The target was the anti-adapter protein IraM from Enterobacteriaceae: MTWKIIDSLASPDTGTYFSIAQTSKNLKLILWCKGDYFLRQGNAFLTGELGLFVDGKLRNISVIHASPYNAKLWQNLLKKTDCPGNTRDFVTPCPKDKKCRFALCPFGLKPYQPKSSEPPCTPTALRFSPPQP

The starting antibody Fv, numbered sequentially along each chain, was: VH: QVQLVQSGAEVKKPGASVKVSCKASGYTFTNHGIHWVRQAPGQGLEWMGYIRSSSGKTKYAQNFQDRVTMTRDTSISTAYMELSRLRSDDTAVYYCARLSGNPVIIPGFVYWGQGTTVTVSS VL: DIVMSQSPSSLSASVGDRVTITCKSSQSLVSSFSGSNYLAWYQQKPGKSPKLLIYWVSYLESGVPDRFSGSGSGTDFTLTISSLQPEDFATYYCQQYYSGYTFGQGTKLEIK

This is the structural model for those sequences.
């Protein structure tokens, strides 16, 4: 089953992102992801226990949560994630630079910045109990 | 085509152990975990646990945690469930099952073995 | 553990009937993040393995006929068969996957 990425939103304050994924079975999901690979519009992936194979390559993507698409949720995520790249406002220097948790900018607006060993945080406004595998 | 084929029926006495096998075919075995679900006669389904085929890491339901052991042999694409210290209320059909894909992305058990009847009687 | 309760335990119906089966969970199955509910339905015929019908309350698995539908939210969920066919006589289970996996006790649907 092949999935295609329709859109993505970076969340700088958590170093995580959200993607709309759709399959040929007319199933459309919002994925909450972390890792060193940012899923973009036009990417295709296959899923398995090891993770996501994006365009034939296993990528370091951990899916934190998945659910059916909800337009109001997506609009809310756009507002709350507050990354200039999400709205194509490519301003330099990036106004999120000091607080951005991404080591590699999803939109290429700044060079690689090694992270401390401090774990990523989850926004306090996002609360859920995910399914246990 | 994905297929899960289980070992045959077993008759056991209380206090014994049973080991049920589940041979997988039609997919890359290490890409998906194997779940175990049982069904007592005339009763509903009860999830027992999960083994990750790639690593062999397990998670067991609380009710089975001290009596169940799940293993796998990747060289023959086979998962195993062993239940020890059997009681008469362990009489059930035991199924292996697999999810459609990544457990977070695609929920639900789509692929099932044919079931293995285990009868525990004195 | 999340307890799943189905009603009725059994029912008799004729081909062509509209059938409704309910499922209640001991706690909410709603993701506070997405508003989605972690509820699936399975069909099982005697001597056969369970078959996934519906996931996320209302999404039909591939190959499942349109006469099957699901609804509900929070703790209360419903499976509906709009026009019963001979092959639909079976036992139906709801299942939560919000925290672990728990099945309802089943609803047996018999031919009248």
């Amino acid at each position: 089953m092949t999935w295609k990425i329709i859109d993505s939103l970076a969340s700088p304050d958590t170093g995580t992102y959200f993607s709309i994924a759709q399959t040929s079975k007319n199933l459309k999901l919002i994925l909450w992801c972390k890792g060193d690979y940012f899923l973009r519009q036009g990417n295709a992936f296959l899923t398995g226990e090891l993770g996501l194979f994006v365009d034939g390559k296993l990528r370091n993507i951990s899916v934190i949560h998945a659910s059916p698409y909800n337009a109001k949720l997506w609009q809310n995520l756009l507002k709350k994630t507050d990354c200039p790249g999400n709205t194509r406002d490519f301003v330099t220097p990036c106004p999120k630079d000091k607080k951005c948790r991404f080591a590699l900018c999803p939109f290429g607006l700044k060079p690689y910045q090694p992270k401390s060993s401090e774990p990523p945080c989850t926004p306090t406004a996002l609360r859920f109990s995910p399914p246990q595998p | 085509q994905v297929q899960l084929v289980q070992s045959g029926a077993e008759v056991k006495k209380p206090g014994a152990s049973v080991k049920v096998s589940c041979k997988a075919s039609g997919y890359t075995f290490t890409n998906h975990g194997i779940h175990w679900v049982r069904q007592a006669p005339g009763q509903g389904l009860e999830w027992m646990g999960y083994i990750r085929s790639s690593s062999g890491k397990t998670k067991y339901a609380q009710n089975f945690q001290d009596r169940v052991t799940m293993t796998r042999d990747t060289s023959i694409s086979t998962a195993y469930m062993e239940l020890s210290r059997l009681r008469s209320d362990d009489t059930a059909v035991y199924y292996c099952a697999r999810l459609s894909g990544n457990p977070v992305i695609i929920p639900g058990f789509v692929y099932w073995g044919q079931g293995t009847t285990v009868t525990v009687s004195s | 553990d999340i307890v799943m309760s189905q009603s009725p335990s059994s029912l008799s119906a004729s081909v062509g009937d509209r059938v409704t089966i309910t499922c209640k969970s001991s706690q909410s199955l709603v993701s506070s993040f997405s508003g989605s509910n972690y509820l699936a339905w399975y069909q099982q015929k005697p001597g056969k393995s369970p078959k996934l019908l519906i996931y996320w309350v209302s999404y039909l698995e591939s190959g499942v006929p349109d006469r099957f539908s699901g609804s509900g939210s929070g703790t209360d969920f419903t499976l509906t068969i709009s026009s019963l066919q001979p092959e639909d006589f079976a036992t139906y289970y709801c299942q939560q996957y919000y925290s672990g996996y728990t099945f309802g006790q089943g609803t047996k649907l018999e031919i009248k």

All structures and outcomes below were computed predictions, and none was measured experimentally.

The first mutant carried heavy-chain Ile106→Asn in CDR-H3, where isoleucine had rested against target Met1 and Trp3. The interface was predicted to become stronger, and this mutant became the running best. Asparagine made no steady contact, but the pose shifted, trading several hydrogen bonds for new CDR-H3 packing and a salt bridge between heavy-chain Arg98 and target Glu49. The benefit was probably indirect.

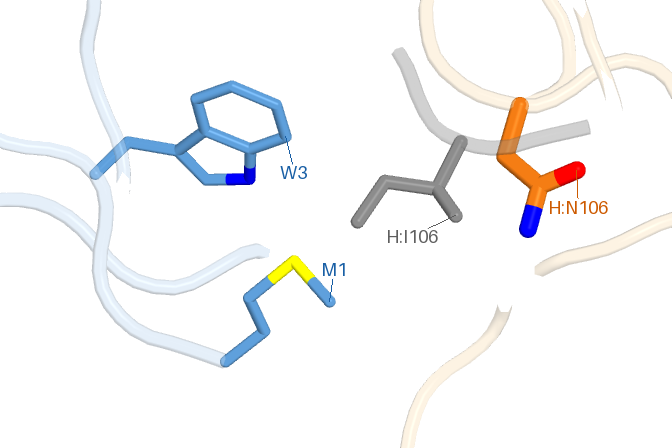
Heavy-chain Ile106→Asn beside target Met1 and Trp3, with the old side chain gray, the new one orange and target residues blue. Only one of the repeated predictions is pictured each time, with dashes for its possible hydrogen bonds; some don't hold up in repeat predictions, and the text doesn't count them.

Heavy-chain Val104→Leu and Ile105→Leu were combined. Valine had touched target Val63, His65 and Ala66, and isoleucine target Leu31, Phe45 and Val63. The pair was predicted to impair binding severely and was dropped. No reliable pose emerged; one or both leucines may have fitted these target strands poorly in this loop context, despite remaining hydrophobic.

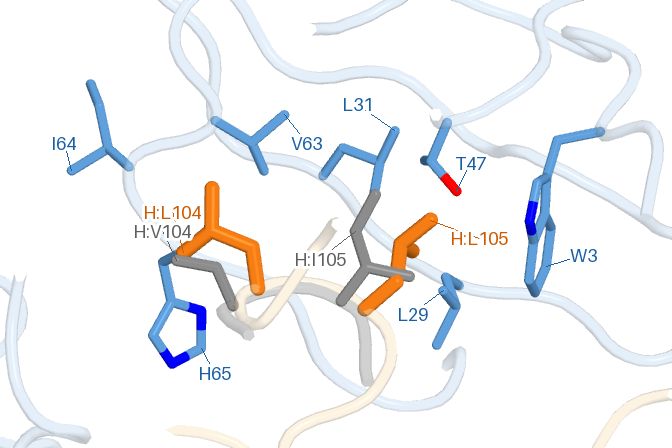
Heavy-chain Val104→Leu and Ile105→Leu, overlaid on the earlier pose near target Leu31, Val63 and His65.

Heavy-chain Tyr111→Ile accompanied light-chain Ser36→Tyr in CDR-L1. Tyrosine had grazed target Glu49, while serine lay against target Pro68. With both in place, modelled binding was far weaker than for the running best, which was retained. The antibody could not be placed confidently. Crowding near the proline was plausible, but neither replacement was isolated.

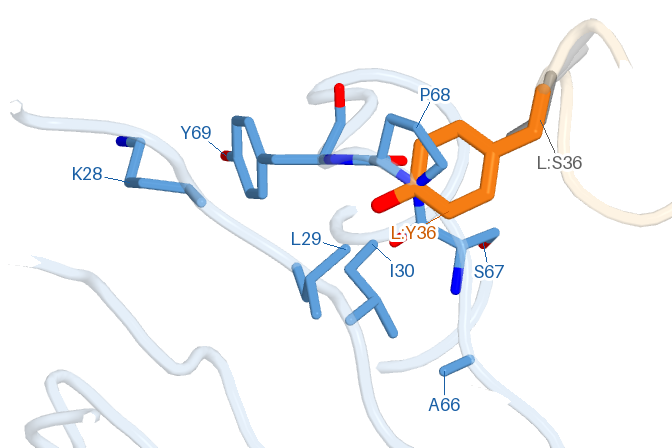
Light-chain Ser36→Tyr, overlaid on the earlier pose near target Ser67, Pro68 and Tyr69.

Heavy-chain Ser100→Ala, at a position without steady target contact, accompanied light-chain Ser36→Ala, beside target Pro68. This mutant was expected to bind more tightly and became the running best. Only the light-chain alanine touched the target, brushing Ser67 and Pro68. The pose shifted, and hydrogen bonds from the heavy-chain Asn31 and Gly33 backbones to target Glu49 returned as the salt bridge disappeared. This reseating may have helped.

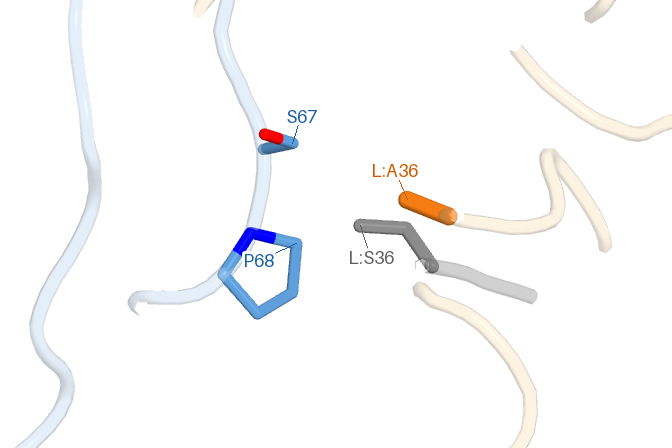
Light-chain Ser36→Ala beside target Ser67 and Pro68.

Heavy-chain Pro103→Leu was paired with light-chain Tyr97→Thr. Proline had met target Pro133, whereas tyrosine had no steady target partner. The predicted interface became much weaker, and neither replacement was kept. No dependable pose was found. Losing proline's rigidity or tyrosine's bulk may have unsettled the CDR3 loops.

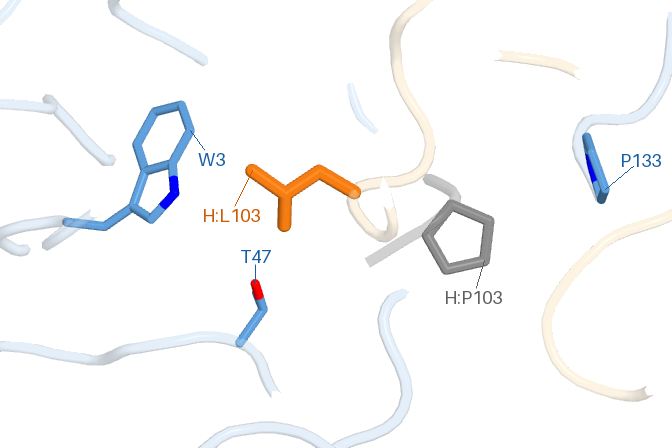
Heavy-chain Pro103→Leu with target Trp3, Thr47 and Pro133.

Light-chain Phe33→Asn and Ala36→Leu both altered CDR-L1. Phenylalanine had nestled among target Phe18, Trp32, His65, Leu73, Leu77 and Phe128, while alanine skimmed target Ser67 and Pro68. The combination greatly impaired computed binding and was discarded. Its pose was uncertain, but a small polar amide probably suited that largely hydrophobic pocket poorly, and leucine may have added crowding.

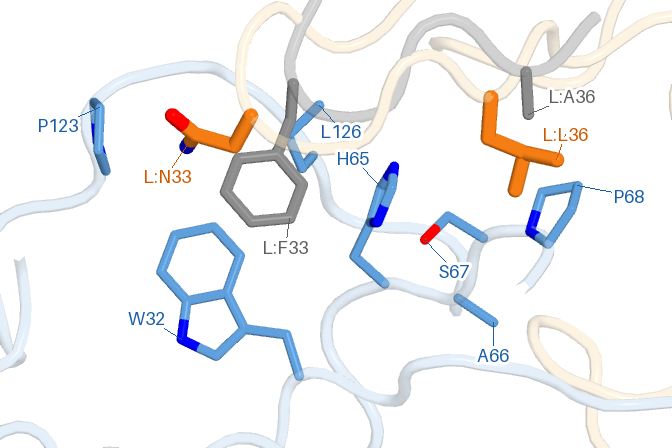
Light-chain Phe33→Asn and Ala36→Leu near target Trp32, His65, Ser67 and Pro68.

Light-chain Ser99→Asn changed a CDR-L3 residue that had only brushed target Gln132. With it in place, predicted binding was about the same as for the running best, which stood. Asparagine made the same glancing contact, suggesting that neither polar side chain contributed much.

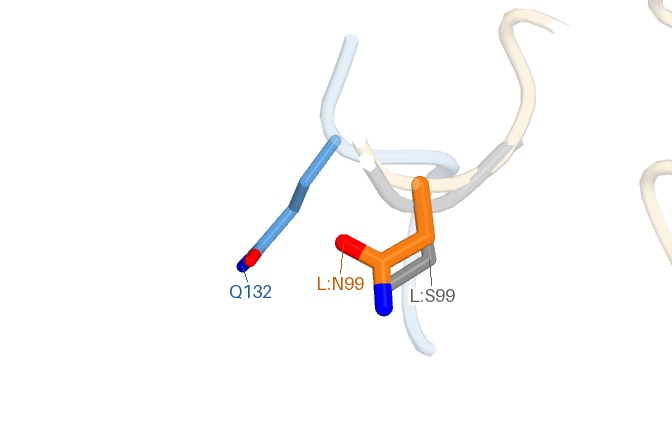
Light-chain Ser99→Asn beside target Gln132.

Light-chain Ser34→Thr added a methyl group to a CDR-L1 residue hydrogen-bonded to target Ser67. The mutant was expected to bind far more weakly and was set aside. Threonine contacted target His65, Ser67 and Leu73 without that bond, and light-chain Phe33 lost contact with target Trp32. The extra bulk apparently disturbed the neighboring pocket.

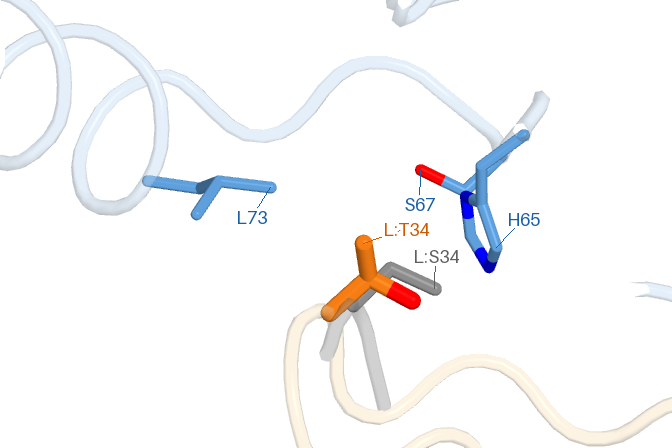
Light-chain Ser34→Thr among target His65, Ser67 and Leu73.

Light-chain Tyr98→Ser replaced a CDR-L3 residue that had lain against target Pro131 and shared a backbone hydrogen bond with target Gln132. The modelled interface became weaker, so tyrosine stayed. Serine scarcely reached either partner, and light-chain Tyr38 and Gly100 lost hydrogen bonds to the target backbone. The ring probably steadied this region by covering the proline.

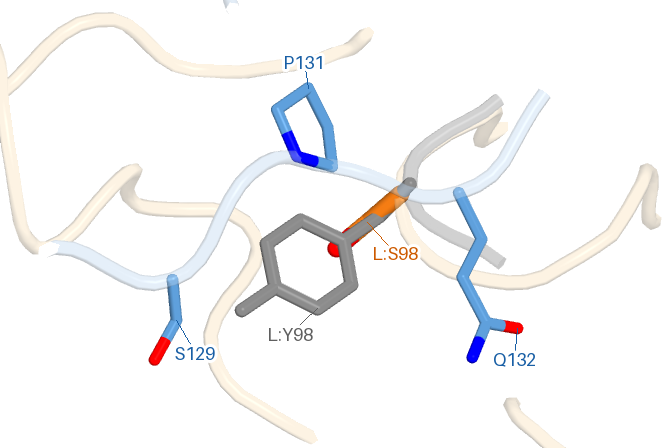
Light-chain Tyr98→Ser with target Ser129, Pro131 and Gln132.

Light-chain Phe33→Val, in the hydrophobic pocket, was joined by light-chain Ser62→Asp, where serine had touched target Lys25. Together they sharply impaired predicted binding and were not kept. Valine reached only target His65, aspartate found no steady partner, and CDR-L3 lost contacts with target Gln132 and Pro133. Valine was probably too small for the pocket, although aspartate could also have contributed.

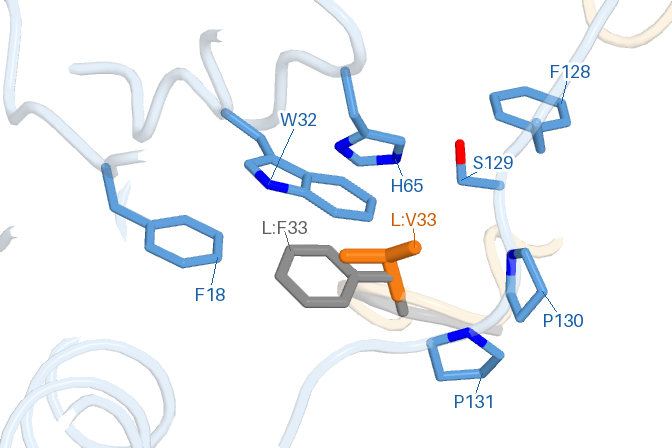
Light-chain Phe33→Val near target Phe18, Trp32, His65 and Phe128.

Light-chain Ser34→Arg replaced the hydrogen-bond partner of target Ser67. With arginine in place, computed binding was far weaker than for the running best, which remained unchanged. No trustworthy pose resulted. Taken with the threonine mutant, this suggested little room for anything larger than serine.

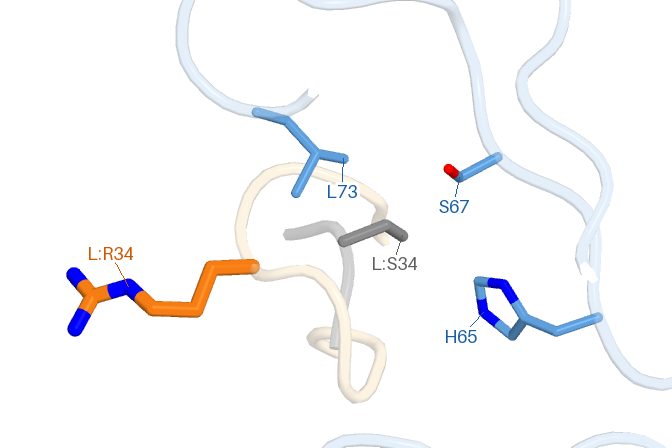
Light-chain Ser34→Arg with target His65, Ser67 and Leu73.

Heavy-chain Asn102→Ile was combined with light-chain Tyr98→Ser. Asparagine had touched target Thr47 and hydrogen-bonded to the target Gly48 backbone, while tyrosine engaged target Pro131 and Gln132. The mutant was expected to bind more weakly and was dropped. Isoleucine kept both neighbors without the hydrogen bond, and serine only grazed the proline. Since Tyr98→Ser alone also fared worse, it may have explained the decline, despite new heavy-chain hydrogen bonds to target Glu49.

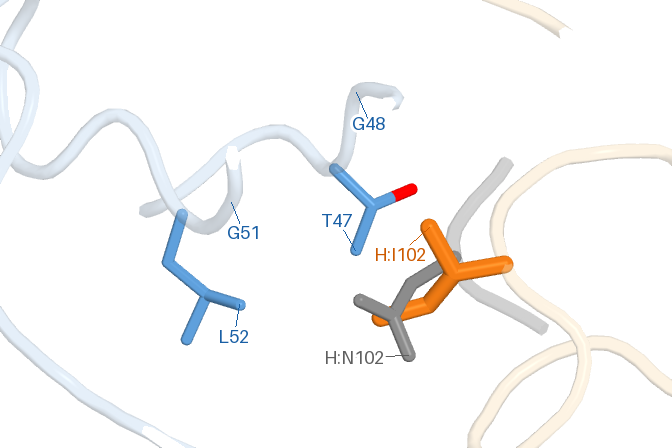
Heavy-chain Asn102→Ile near target Thr47, Gly48 and Leu52.

Heavy-chain Arg52→Leu in CDR-H2 accompanied heavy-chain Asn102→Gln. Arginine by then scarcely reached target Glu49, while asparagine engaged target Thr47 and Gly48. The predicted interface became stronger, giving a new running best. Leucine rested against target Glu49, and glutamine hydrogen-bonded through its backbone to target Thr47 and Gly48 while reaching target Leu52 and Val63. CDR-H1 gained contacts, although heavy-chain Val104 lost target Val63 and His65. Glutamine's length may have helped, but the two effects could not be separated.

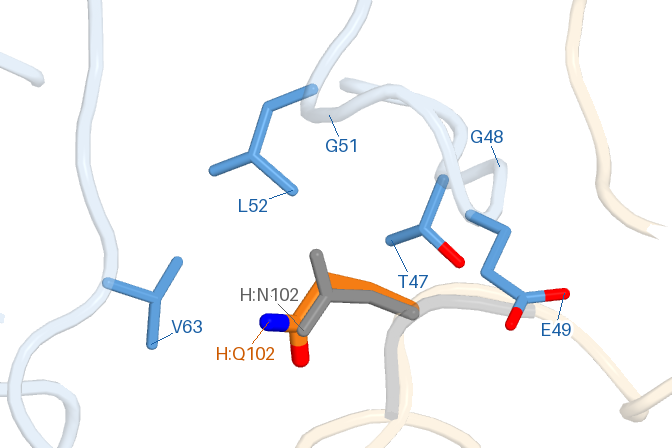
Heavy-chain Asn102→Gln near target Thr47, Gly48, Leu52 and Val63.

Heavy-chain Val104→Leu was then made alone, where valine now touched target Ala66 and Pro133. It was predicted to improve binding and was kept. Leucine spanned target Val63, His65, Pro131 and Pro133, probably through its longer reach. The earlier double-leucine result therefore likely reflected heavy-chain Ile105→Leu or the different surrounding sequence.

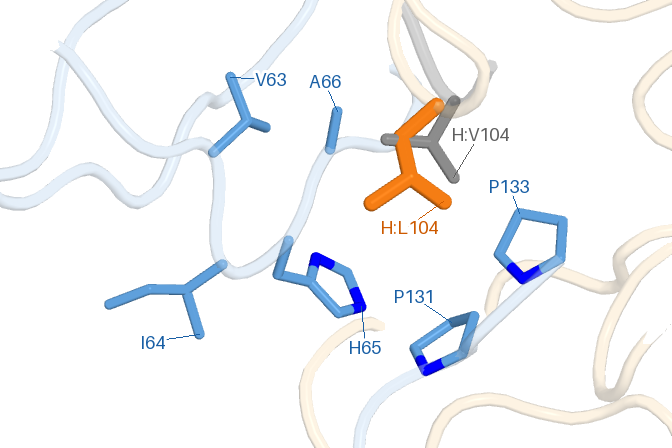
Heavy-chain Val104→Leu among target Val63, His65, Pro131 and Pro133.

This mutant was the best overall, with predicted binding far stronger than at the start. It carried heavy-chain Arg52→Leu, Ser100→Ala, Asn102→Gln, Val104→Leu and Ile106→Asn, plus light-chain Ser36→Ala. In its confidently modelled interface, heavy-chain Asn106 hydrogen-bonded to target Trp3 and Thr47.

Its sequence was: VH: QVQLVQSGAEVKKPGASVKVSCKASGYTFTNHGIHWVRQAPGQGLEWMGYILSSSGKTKYAQNFQDRVTMTRDTSISTAYMELSRLRSDDTAVYYCARLAGQPLINPGFVYWGQGTTVTVSS VL: DIVMSQSPSSLSASVGDRVTITCKSSQSLVSSFSGANYLAWYQQKPGKSPKLLIYWVSYLESGVPDRFSGSGSGTDFTLTISSLQPEDFATYYCQQYYSGYTFGQGTKLEIK

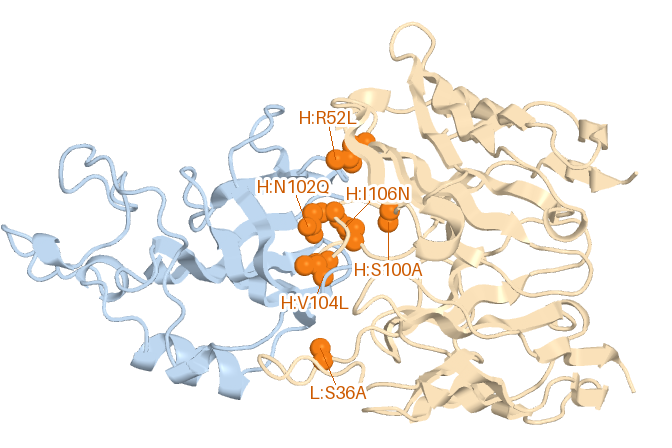
The final complex, with the target pale blue, the antibody pale orange and replaced side chains as orange spheres.

On the light chain, the predictions favored a large aromatic residue at position 33 for the target's hydrophobic pocket, serine at 34 to hydrogen-bond with target Ser67, a small residue at 36, and tyrosine at 98 against target Pro131. On the heavy chain, they favored glutamine at 102, hydrophobic leucine and isoleucine at 104 and 105 around target Val63, polar asparagine at 106, and CDR-H1 hydrogen bonds to target Glu49, with no salt bridge required. They disfavored enlarging light-chain Ser34 or removing the ring of light-chain Tyr98. Paired replacements also argued, less certainly, against shrinking light-chain Phe33, adding bulk at light-chain position 36, or replacing heavy-chain Pro103 or Ile105.